The site on snowdrop (Galanthus nivalis) mannose-specific lectin, a bulb-type lectin domain, posed a problem of mixed chemistry. Its strands offered aromatic and aliphatic side chains, while its loops presented acidic groups, an arginine and serines. An antibody Fv had to cover the greasy surface and also accommodate charges that are costly to take out of water. All structures and outcomes described here came from prediction rather than measurement, and real binding may differ.

Target sequence: DNILYSGETLSTGEFLNYGSFVFIMQEDCNLVLYDVDKPIWATNTGGLSRSCFLSMQTDGNLVVYNPSNKPIWASNTGGQNGNYVCILQKDRNVVIYGTDRWATGTHTG

Starting Fv: VH: EVQLVESGGGLVQPGGSLRLSCAASGFFFVLYSMNWVRQAPGKGLEWVGQIRTKTYGATTHYAESVKGRFTISRDDSKNSLYLQMNSLKTEDTAVYYCARAFEGINSIDYWGQGTTVTVSS VL: DIVMTQTPLSLSVTPGQPASISCKSSQSLVDSNGFNSLNWVLQKPGQSPQRLIYEASYRSSGVPDRFSGSGSGTDFTLKISRVEAEDVGVYYCMQYLDGHTFGQGTKLEIK

Predicted structure:
């Protein structure tokens, strides 16, 4: 799975993947994008805590929290409340997309 | 889901050799240090050894009781861990577990189902 | 080698009652980042081991709140606030600061 929807989290050890690309919330509290075994990008938050989780928030902010809900790292993209997705793409980029362009309006809740 | 499946156990005479395998799936094997842990019948758990990730030189470490007789290796392309056991003794009789730990943390977080090795005349 | 000593080695508990297991290490388990390198592991009858607690106090995913770990340095405790029938098995502490060493195990039974 390569998509994290707003309102969802990656718990410790969980990841998004596309082919050989892995975007993982590590046990050491570092959030790392790997290509096979090579780290391509990281939050560089390893060792700051344990049991961290990554939240794709409904305000558009992508945040690493420790188990006490203290933010350890953020994308700092928070703003309008809405629908967002964090996607690990086939070009190896990780991108947050958001806000509606069109809907059927047929939601049940 | 994380899976670790050991194989290769069996009955062997003292002085013999046996090779155990562990097939990993459901996680990125290249990021984990791998361990062998054994349990003699009716006894507690005993760590056998570890192999680190390729990033840390794939270095191996062994308990004194097996050093020089056992060799741990890994094949990242096959998501597989191996234990080569030589010069086996009756006290090596145990269930052998494959176990993973995230590199750098070393806390074993997942265990396989085990494979039984019996060393007897 | 770091020696791990568990007490008691056997424990019989009435369902619904608390249980407590102590683990002592021969030297401090605090790593360079200030974390205690200590697991609590449960092996239920006929099953492989499973991690309950790591870093002395962090519950693994799916482990009930009735399990808690505490302690630091050389003295550690696992507590079960209300023992249930499925909690029977052997509990091990394990250090991972320098190599890996298990305590002798504590067998928990229901009486």
């Amino acid at each position: 799975d390569n998509i994290l929807y707003s309102g969802e989290t990656l718990s410790t050890g969980e990841f998004l993947n596309y082919g050989s690309f892995v975007f993982i919330m590590q046990e050491d509290c570092n959030l790392v994008l790997y290509d096979v075994d090579k780290p391509i990008w990281a939050t560089n938050t390893g060792g700051l805590s344990r049991s961290c989780f990554l939240s794709m928030q409904t305000d558009g902010n992508l945040v690493v929290y420790n188990p006490s809900n203290k933010p350890i790292w953020a994308s700092n993209t928070g703003g309008q409340n809405g629908n967002y997705v964090c996607i690990l793409q086939k070009d190896r980029n990780v991108v947050i997309y958001g806000t509606d362009r069109w809907a059927t309006g047929t939601h049940t809740g | 889901e994380v899976q670790l499946v050991e194989s290769g156990g069996g009955l062997v005479q003292p002085g013999g050799s046996l090779r155990l395998s562990c097939a990993a799936s459901g996680f990125f094997f290249v990021l984990y240090s791998m361990n062998w842990v054994r349990q003699a019948p009716g006894k507690g758990l005993e760590w056998v050894g570890q192999i680190r990730t390729k990033t840390y030189g794939a270095t191996t470490h062994y308990a004194e009781s097996v050093k020089g007789r056992f060799t741990i290796s890994r094949d990242d392309s096959k998501n597989s861990l191996y234990l080569q056991m030589n010069s086996l003794k009756t006290e090596d009789t145990a269930v052998y577990y494959c176990a993973r730990a995230f590199e750098g943390i070393n806390s074993i977080d997942y265990w396989g189902q085990g494979t039984t090795v019996t060393v007897s005349s | 080698d770091i020696v791990m000593t568990q007490t008691p080695l056997s424990l019989s508990v009435t369902p619904g009652q608390p249980a407590s297991i102590s683990c002592k290490s021969s030297q401090s388990l605090v790593d360079s980042n200030g974390f205690n390198s200590l697991n609590w592991v449960l092996q239920k009858p006929g099953q492989s081991p499973q991690r309950l607690i790591y870093e002395a106090s962090y519950r693994s995913s799916g482990v009930p709140d009735r399990f808690s770990g505490s302690g630091s340095g050389t003295d550690f405790t696992l507590k079960i606030s209300r023992v249930e029938a499925e909690d029977v098995g052997v509990y091990y502490c394990m250090q991972y600061l320098d190599g890996h060493t298990f305590g002798q195990g504590t067998k928990l039974e229901i009486k």

Numbering ran sequentially along each chain, not by an antibody scheme. At the start, VH F28 lay against target F15, N17 and V22, and VH L31 against target Y34. CDR-H3 covered target Q26, E27 and D28. VL R51 formed a salt bridge with target E27, while VL D31 and E55 paired with target R50.

With VH I105V introduced, the predicted verdict for binding was impairment. The CDR-H3 isoleucine had rested against target E27, D28 and R50, and the valine variant could not be placed reliably. Losing a methylene may have loosened that fit. The starting design remained the parent, the best design so far and the basis of the next variant.

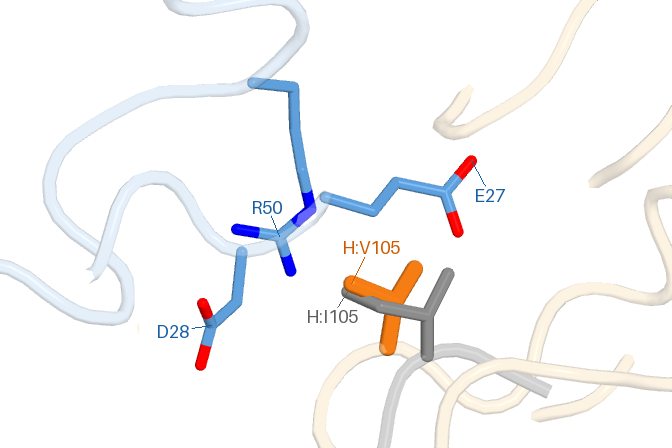
VH I105V beside target E27, D28 and R50, with the old side chain in gray, the new one in orange and target residues in blue. In every panel, a dashed line is a polar contact in that particular model; a bond that most other predictions lack is treated as absent in the text.

In the modelled complex, VL F35K was an affinity-reducing change. The CDR-L1 phenylalanine had covered target S49 and R50, and no dependable binding geometry emerged with lysine. Trading a flat ring for a positive charge beside an arginine plausibly cost packing and added repulsion. The mutation was dropped.

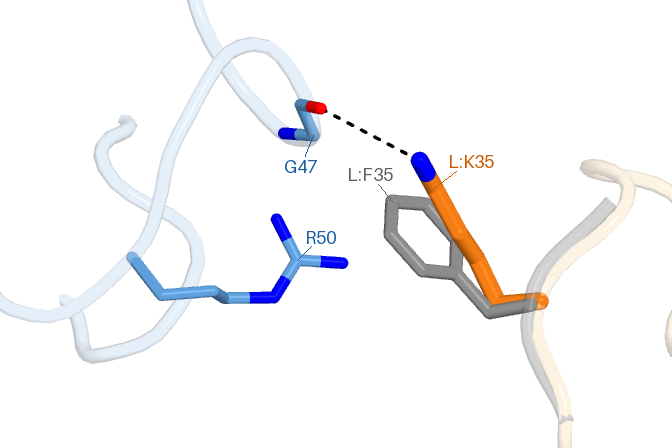
VL F35K with target G47 and R50, the old binder laid onto the new pose.

The expected effect of VL Y54F was weaker binding. This framework tyrosine had hydrogen-bonded to target S51, and without its hydroxyl the position of the Fv became uncertain. Since the ring was preserved, the polar group seemed to be what mattered. The parent kept its tyrosine.

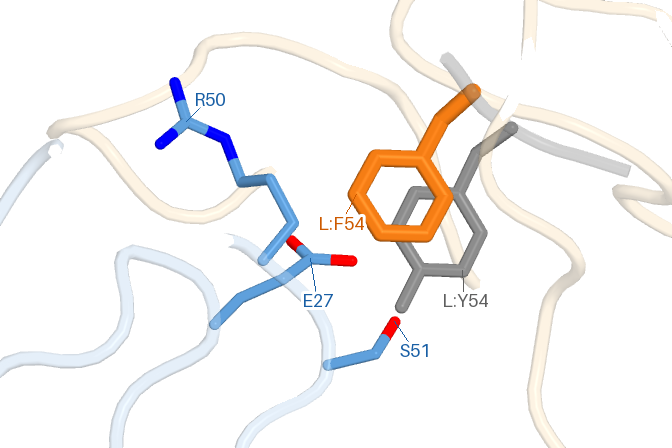
VL Y54F near target E27, R50 and S51.

Introducing VH G104S, VH I105V and VL Y96H together raised the predicted affinity, and this variant became the parent. In CDR-H3, where glycine had made no steady contact, VH S104 leaned on target D28 and hydrogen-bonded to it. VH V105 retained the contacts with target E27, D28 and R50, and VL F35 now also reached target G47. VL position 96, in CDR-L3, had no consistent contact before or after. The serine's bond was an attractive explanation, but the credit could not be assigned. Notably, a valine that had been unfavorable alone was acceptable in this company.

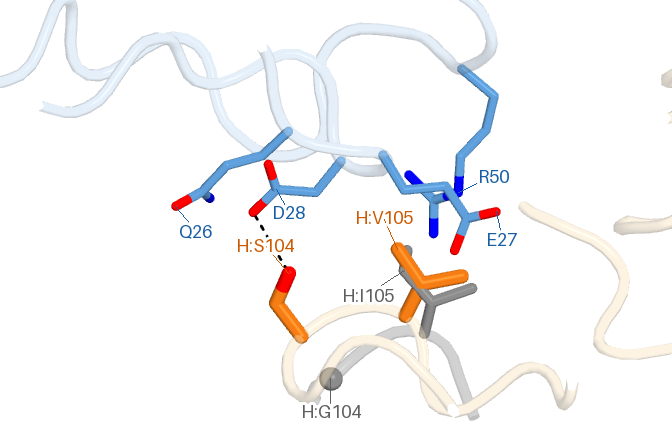
VH I105V and G104S with target Q26, E27, D28 and R50.

By the model's reckoning, the VH F102N and VL N33K variant was a weaker binder than the parent. VH F102 in CDR-H3 had lain against target Q26, whereas asparagine contacted and hydrogen-bonded to target E27. The CDR-L1 lysine gained a contact with target G47, and VH picked up others at target V22, V36 and D37. However, VH S104 lost its bond to target D28, and VL Y54 came off target R50. Removing the ring may have unsettled this region, although neither mutation was isolated. Both were discarded.

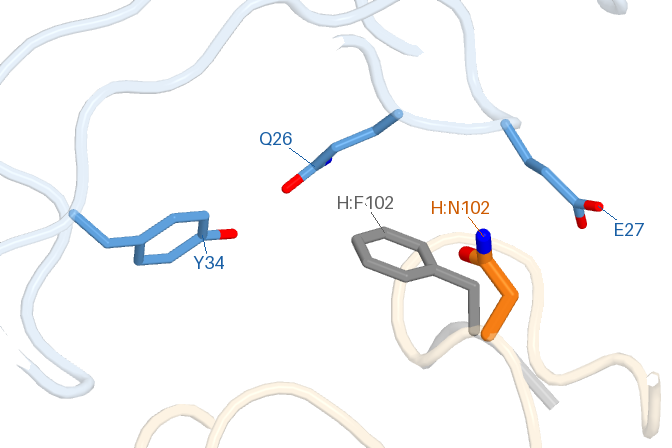
VH F102N with target Q26, E27 and Y34.

Taken alone, VH D109N was predicted to bind the target more tightly than the parent. The CDR-H3 aspartate had sat close to target E27, one negative charge facing another. Asparagine, similar in size but neutral, hydrogen-bonded to that glutamate, and VH F102 also gained contact with it. Turning a repulsion into a hydrogen bond was the likely source of the gain. The mutation was carried forward.

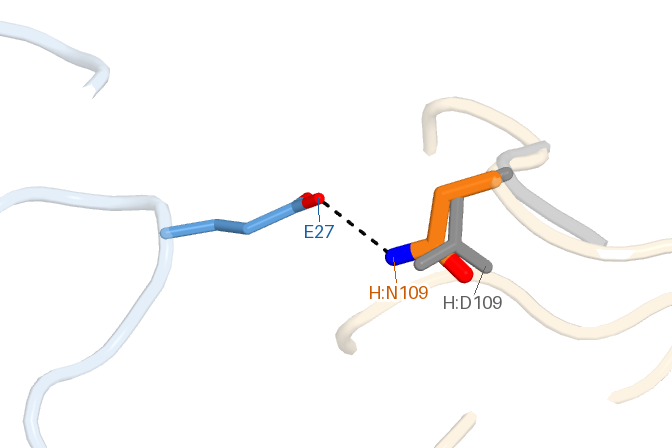
VH D109N beside target E27.

For VL N36S, the computed verdict was a slight improvement. Neither side chain at this CDR-L1 position engaged the target steadily, so the contacts did not explain the result. Serine joined the parent.

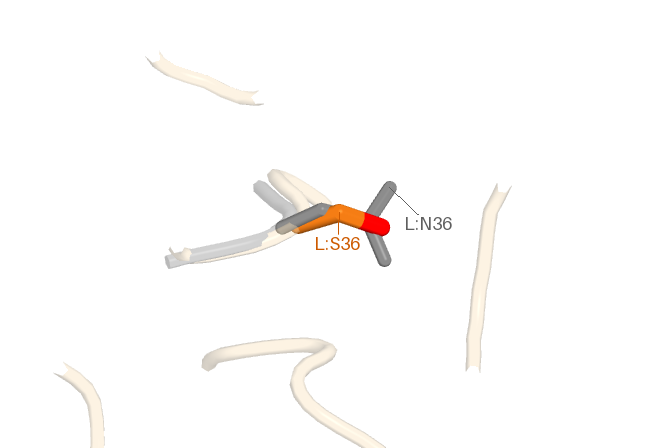
VL N36S, with no target residue close enough to be drawn.

In complex with the target, VH V30Y was modelled as a slightly affinity-reducing change. The CDR-H1 valine had touched target D37. Tyrosine kept that contact, spread onto target V36 and hydrogen-bonded to its backbone. Elsewhere, VH N109 and VL Y54 settled against target E27, while VH S104 lost its packing against target D28. The extra contacts brought no net benefit, perhaps because the larger residue shifted the fit, and valine stayed.

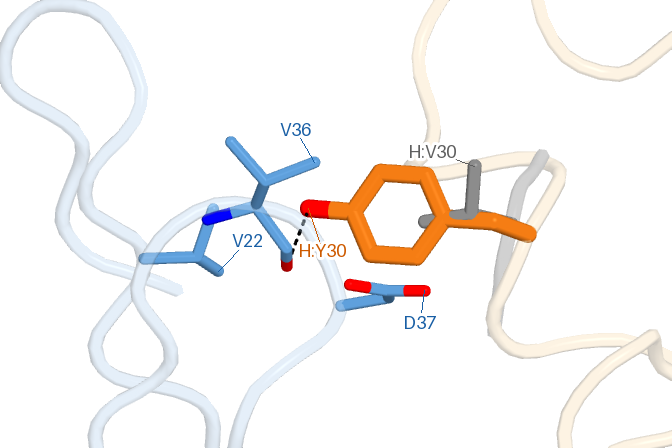
VH V30Y with target V22, V36 and D37.

The predicted effect of VH V30K was that binding became weaker. Like tyrosine, lysine contacted target V36 and D37 and bonded to the V36 backbone, but it formed no salt bridge with the aspartate. VL Y54 gained contact with target E27, while packing was lost between VH F28 and target N17 and between VH S104 and target D28. Both replacements suggested that a compact residue suited VH position 30, and the parent was unchanged.

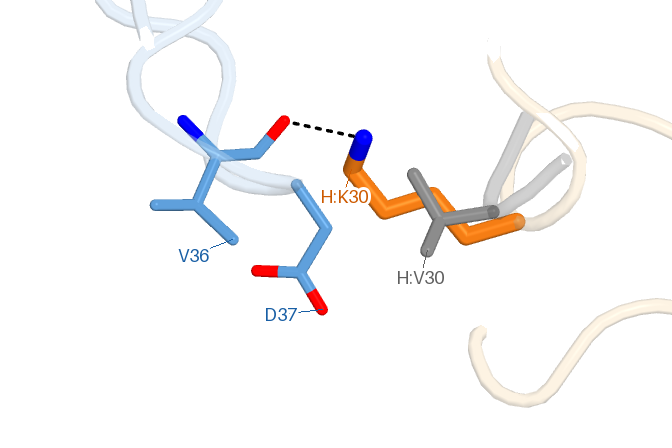
VH V30K with target V36 and D37.

Introducing VL F35Y lowered the computed affinity. The ring stayed against target S49 and R50, and tyrosine hydrogen-bonded to the backbone of target G47 and S49. It gave up the phenylalanine's packing against G47, however, and VH S104 again lost packing against target D28. A hydroxyl must shed water to enter an interface, and the new bonds may not have repaid that cost. Phenylalanine was retained.

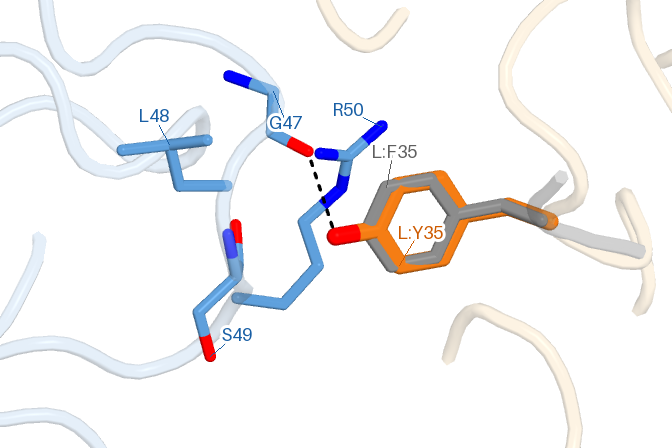
VL F35Y with target G47, L48, S49 and R50.

The model rated the VH S104K and VL F35Y variant a slightly weaker binder than the parent. Tyrosine made the same backbone bonds as before, while lysine only grazed target D28, to which serine had hydrogen-bonded. VH F102 gained contact with target D28 and VL R59 made a backbone hydrogen bond with target S51, but VH F28 left target F15 and N17. The setback was smaller than with VL F35Y alone, which argued against the serine's bond being indispensable. Neither mutation was kept.

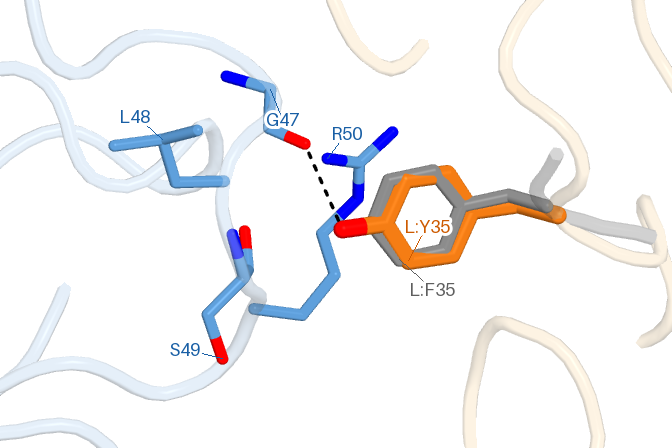
VL F35Y in the double variant, with target G47, L48, S49 and R50.

Taken together, VH S107K and VL F35E were predicted to make binding far less tight than the parent's. VH S107 in CDR-H3 had only brushed target E27, whereas VL F35 had covered target G47, S49 and R50. The variant gave no trustworthy arrangement, so there was no evidence that glutamate paired with the arginine. Loss of the ring was a reasonable suspect, though the lysine could have contributed. The pair was dropped.

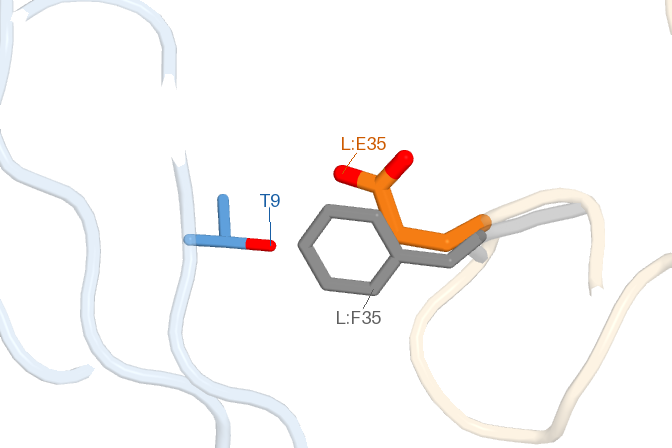
VL F35E with target T9, the old binder laid onto the new pose.

With VH L31F and VL F35L introduced, the modelled verdict was severe impairment. VH L31 in CDR-H1 had rested on target Y34 and VL F35 on target G47, S49 and R50, and the new contacts could not be established with confidence. Added bulk at one patch, a missing aromatic face at the other, or both might have been responsible. The parent stood.

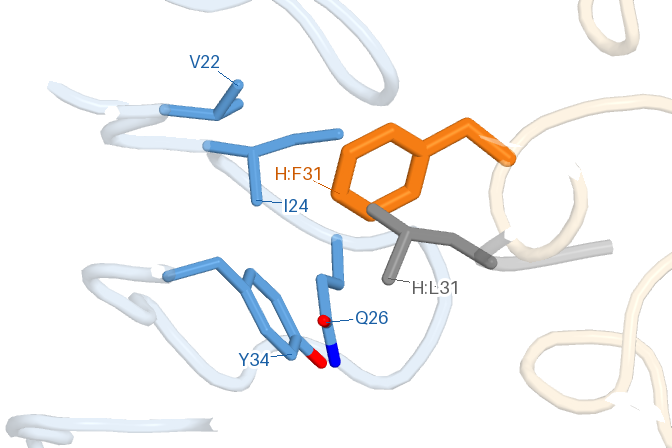
VH L31F with target V22, I24, Q26 and Y34.

In the predicted complex, VL Y58F was an essentially affinity-neutral change. Either ring at this CDR-L2 position lay against target R50 and P67, suggesting that the hydroxyl added little. VH S104 lost its packing against target D28 here too, making that loss a poor explanation for the earlier setbacks. The parent kept tyrosine.

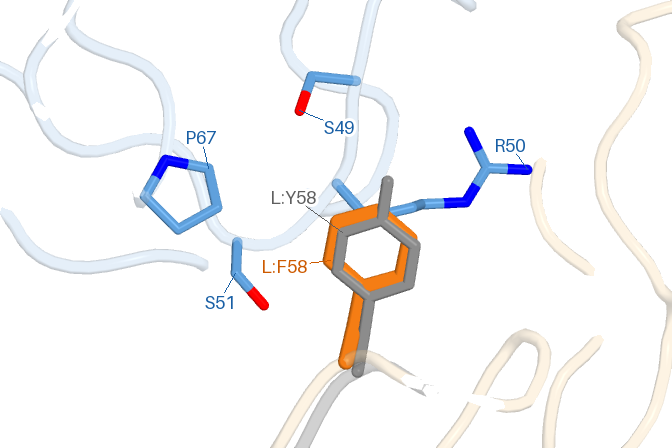
VL Y58F with target S49, R50, S51 and P67.

The expected effect of VL V30L with VL S37L was stronger binding. Neither CDR-L1 position had a steady target contact before or after, so direct contacts did not account for the gain. The leucines may have supported the loop carrying VL F35, but their separate contributions were unknown. Both entered the parent.

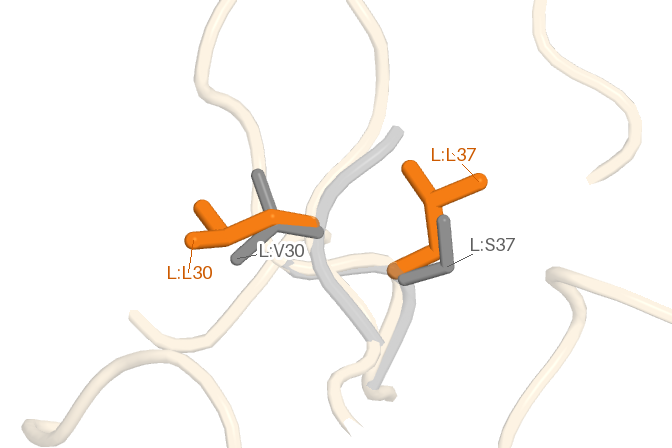
VL V30L and S37L, with no target residue close enough to be drawn.

Introducing VH R52K, VH E103A and VL N33K left the predicted affinity about the same. The VH positions, in CDR-H2 and CDR-H3, made no lasting contact in either form. VL N33 had skimmed target G47, whereas lysine lay against it and hydrogen-bonded to the backbone of target G46. These additions brought no evident net advantage, and the mutations were not carried forward.

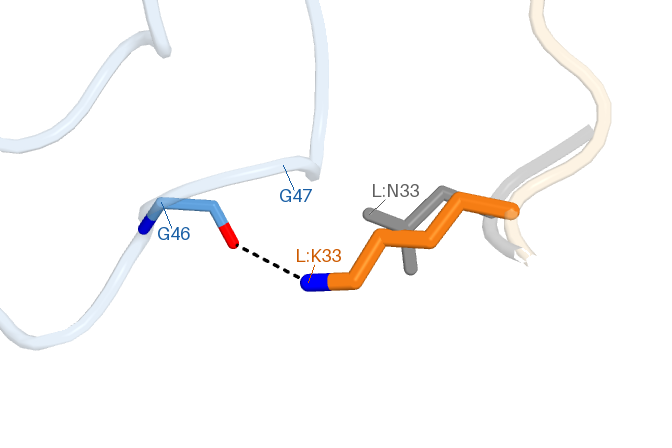
VL N33K with target G46 and G47.

By the model's estimate, the VH A58Y variant was about as good a binder as the parent. Neither alanine nor tyrosine at this CDR-H2 position held a contact with the target, consistent with a location outside the interface. Alanine stayed.

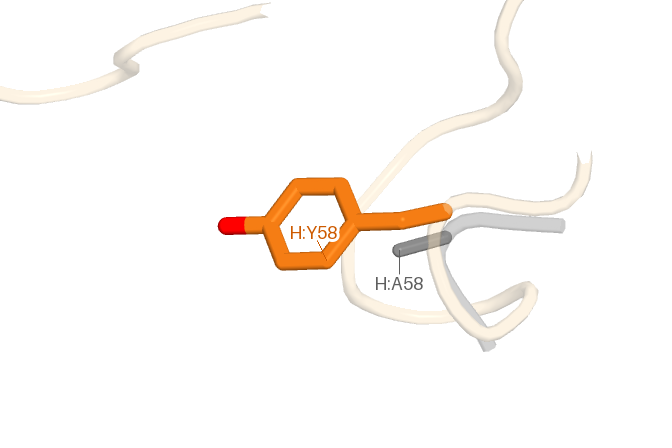
VH A58Y, with no target residue close enough to be drawn.

The best design overall carried VH G104S, I105V and D109N with VL V30L, N36S, S37L and Y96H. It was predicted to bind far better than the starting Fv, and its interface was modelled with confidence.

Final Fv: VH: EVQLVESGGGLVQPGGSLRLSCAASGFFFVLYSMNWVRQAPGKGLEWVGQIRTKTYGATTHYAESVKGRFTISRDDSKNSLYLQMNSLKTEDTAVYYCARAFESVNSINYWGQGTTVTVSS VL: DIVMTQTPLSLSVTPGQPASISCKSSQSLLDSNGFSLLNWVLQKPGQSPQRLIYEASYRSSGVPDRFSGSGSGTDFTLKISRVEAEDVGVYYCMQHLDGHTFGQGTKLEIK

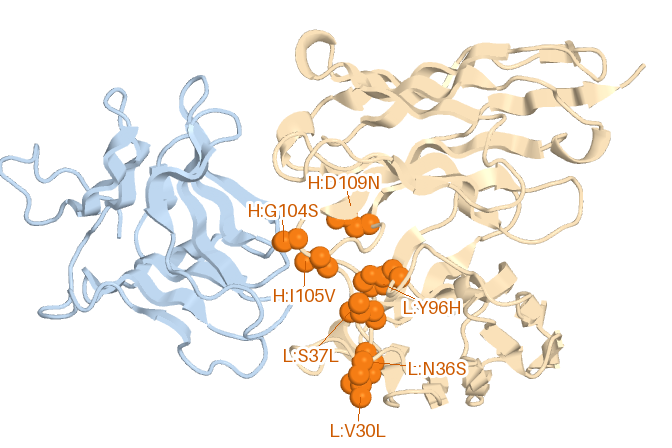
The whole final complex, with the target in pale blue, the binder in pale orange and side chains that differ from the start as orange spheres.

Around target R50, the predictions favored aromatic packing from VL F35, Y54 and Y58, alongside a salt bridge from VL E55. VL position 35 was best left as phenylalanine, since every variant that replaced it fared worse, even with tyrosine. VL Y54 appeared to need its hydroxyl for target S51, whereas either ring served at VL position 58.

At the acidic target residues E27 and D28, the favored arrangement placed neutral hydrogen-bond donors in CDR-H3 while VL R51 supplied the salt bridge. The clearest case was VH N109 in place of an aspartate. VH S104 and V105 were favored only as part of a combination, and VH F102 remained against target Q26. Across the strands and the adjoining loop, the preferred design kept hydrophobic VH F28 on target F15, N17 and V22, VH L31 on target Y34, and compact VH V30 beside target D37.

The predictions argued against an acid facing target E27, long or bulky residues at VH position 30, and exchanging established packing for extra backbone hydrogen bonds. They also favored some CDR-L1 mutations with no steady target contact, notably the paired leucines at VL positions 30 and 37.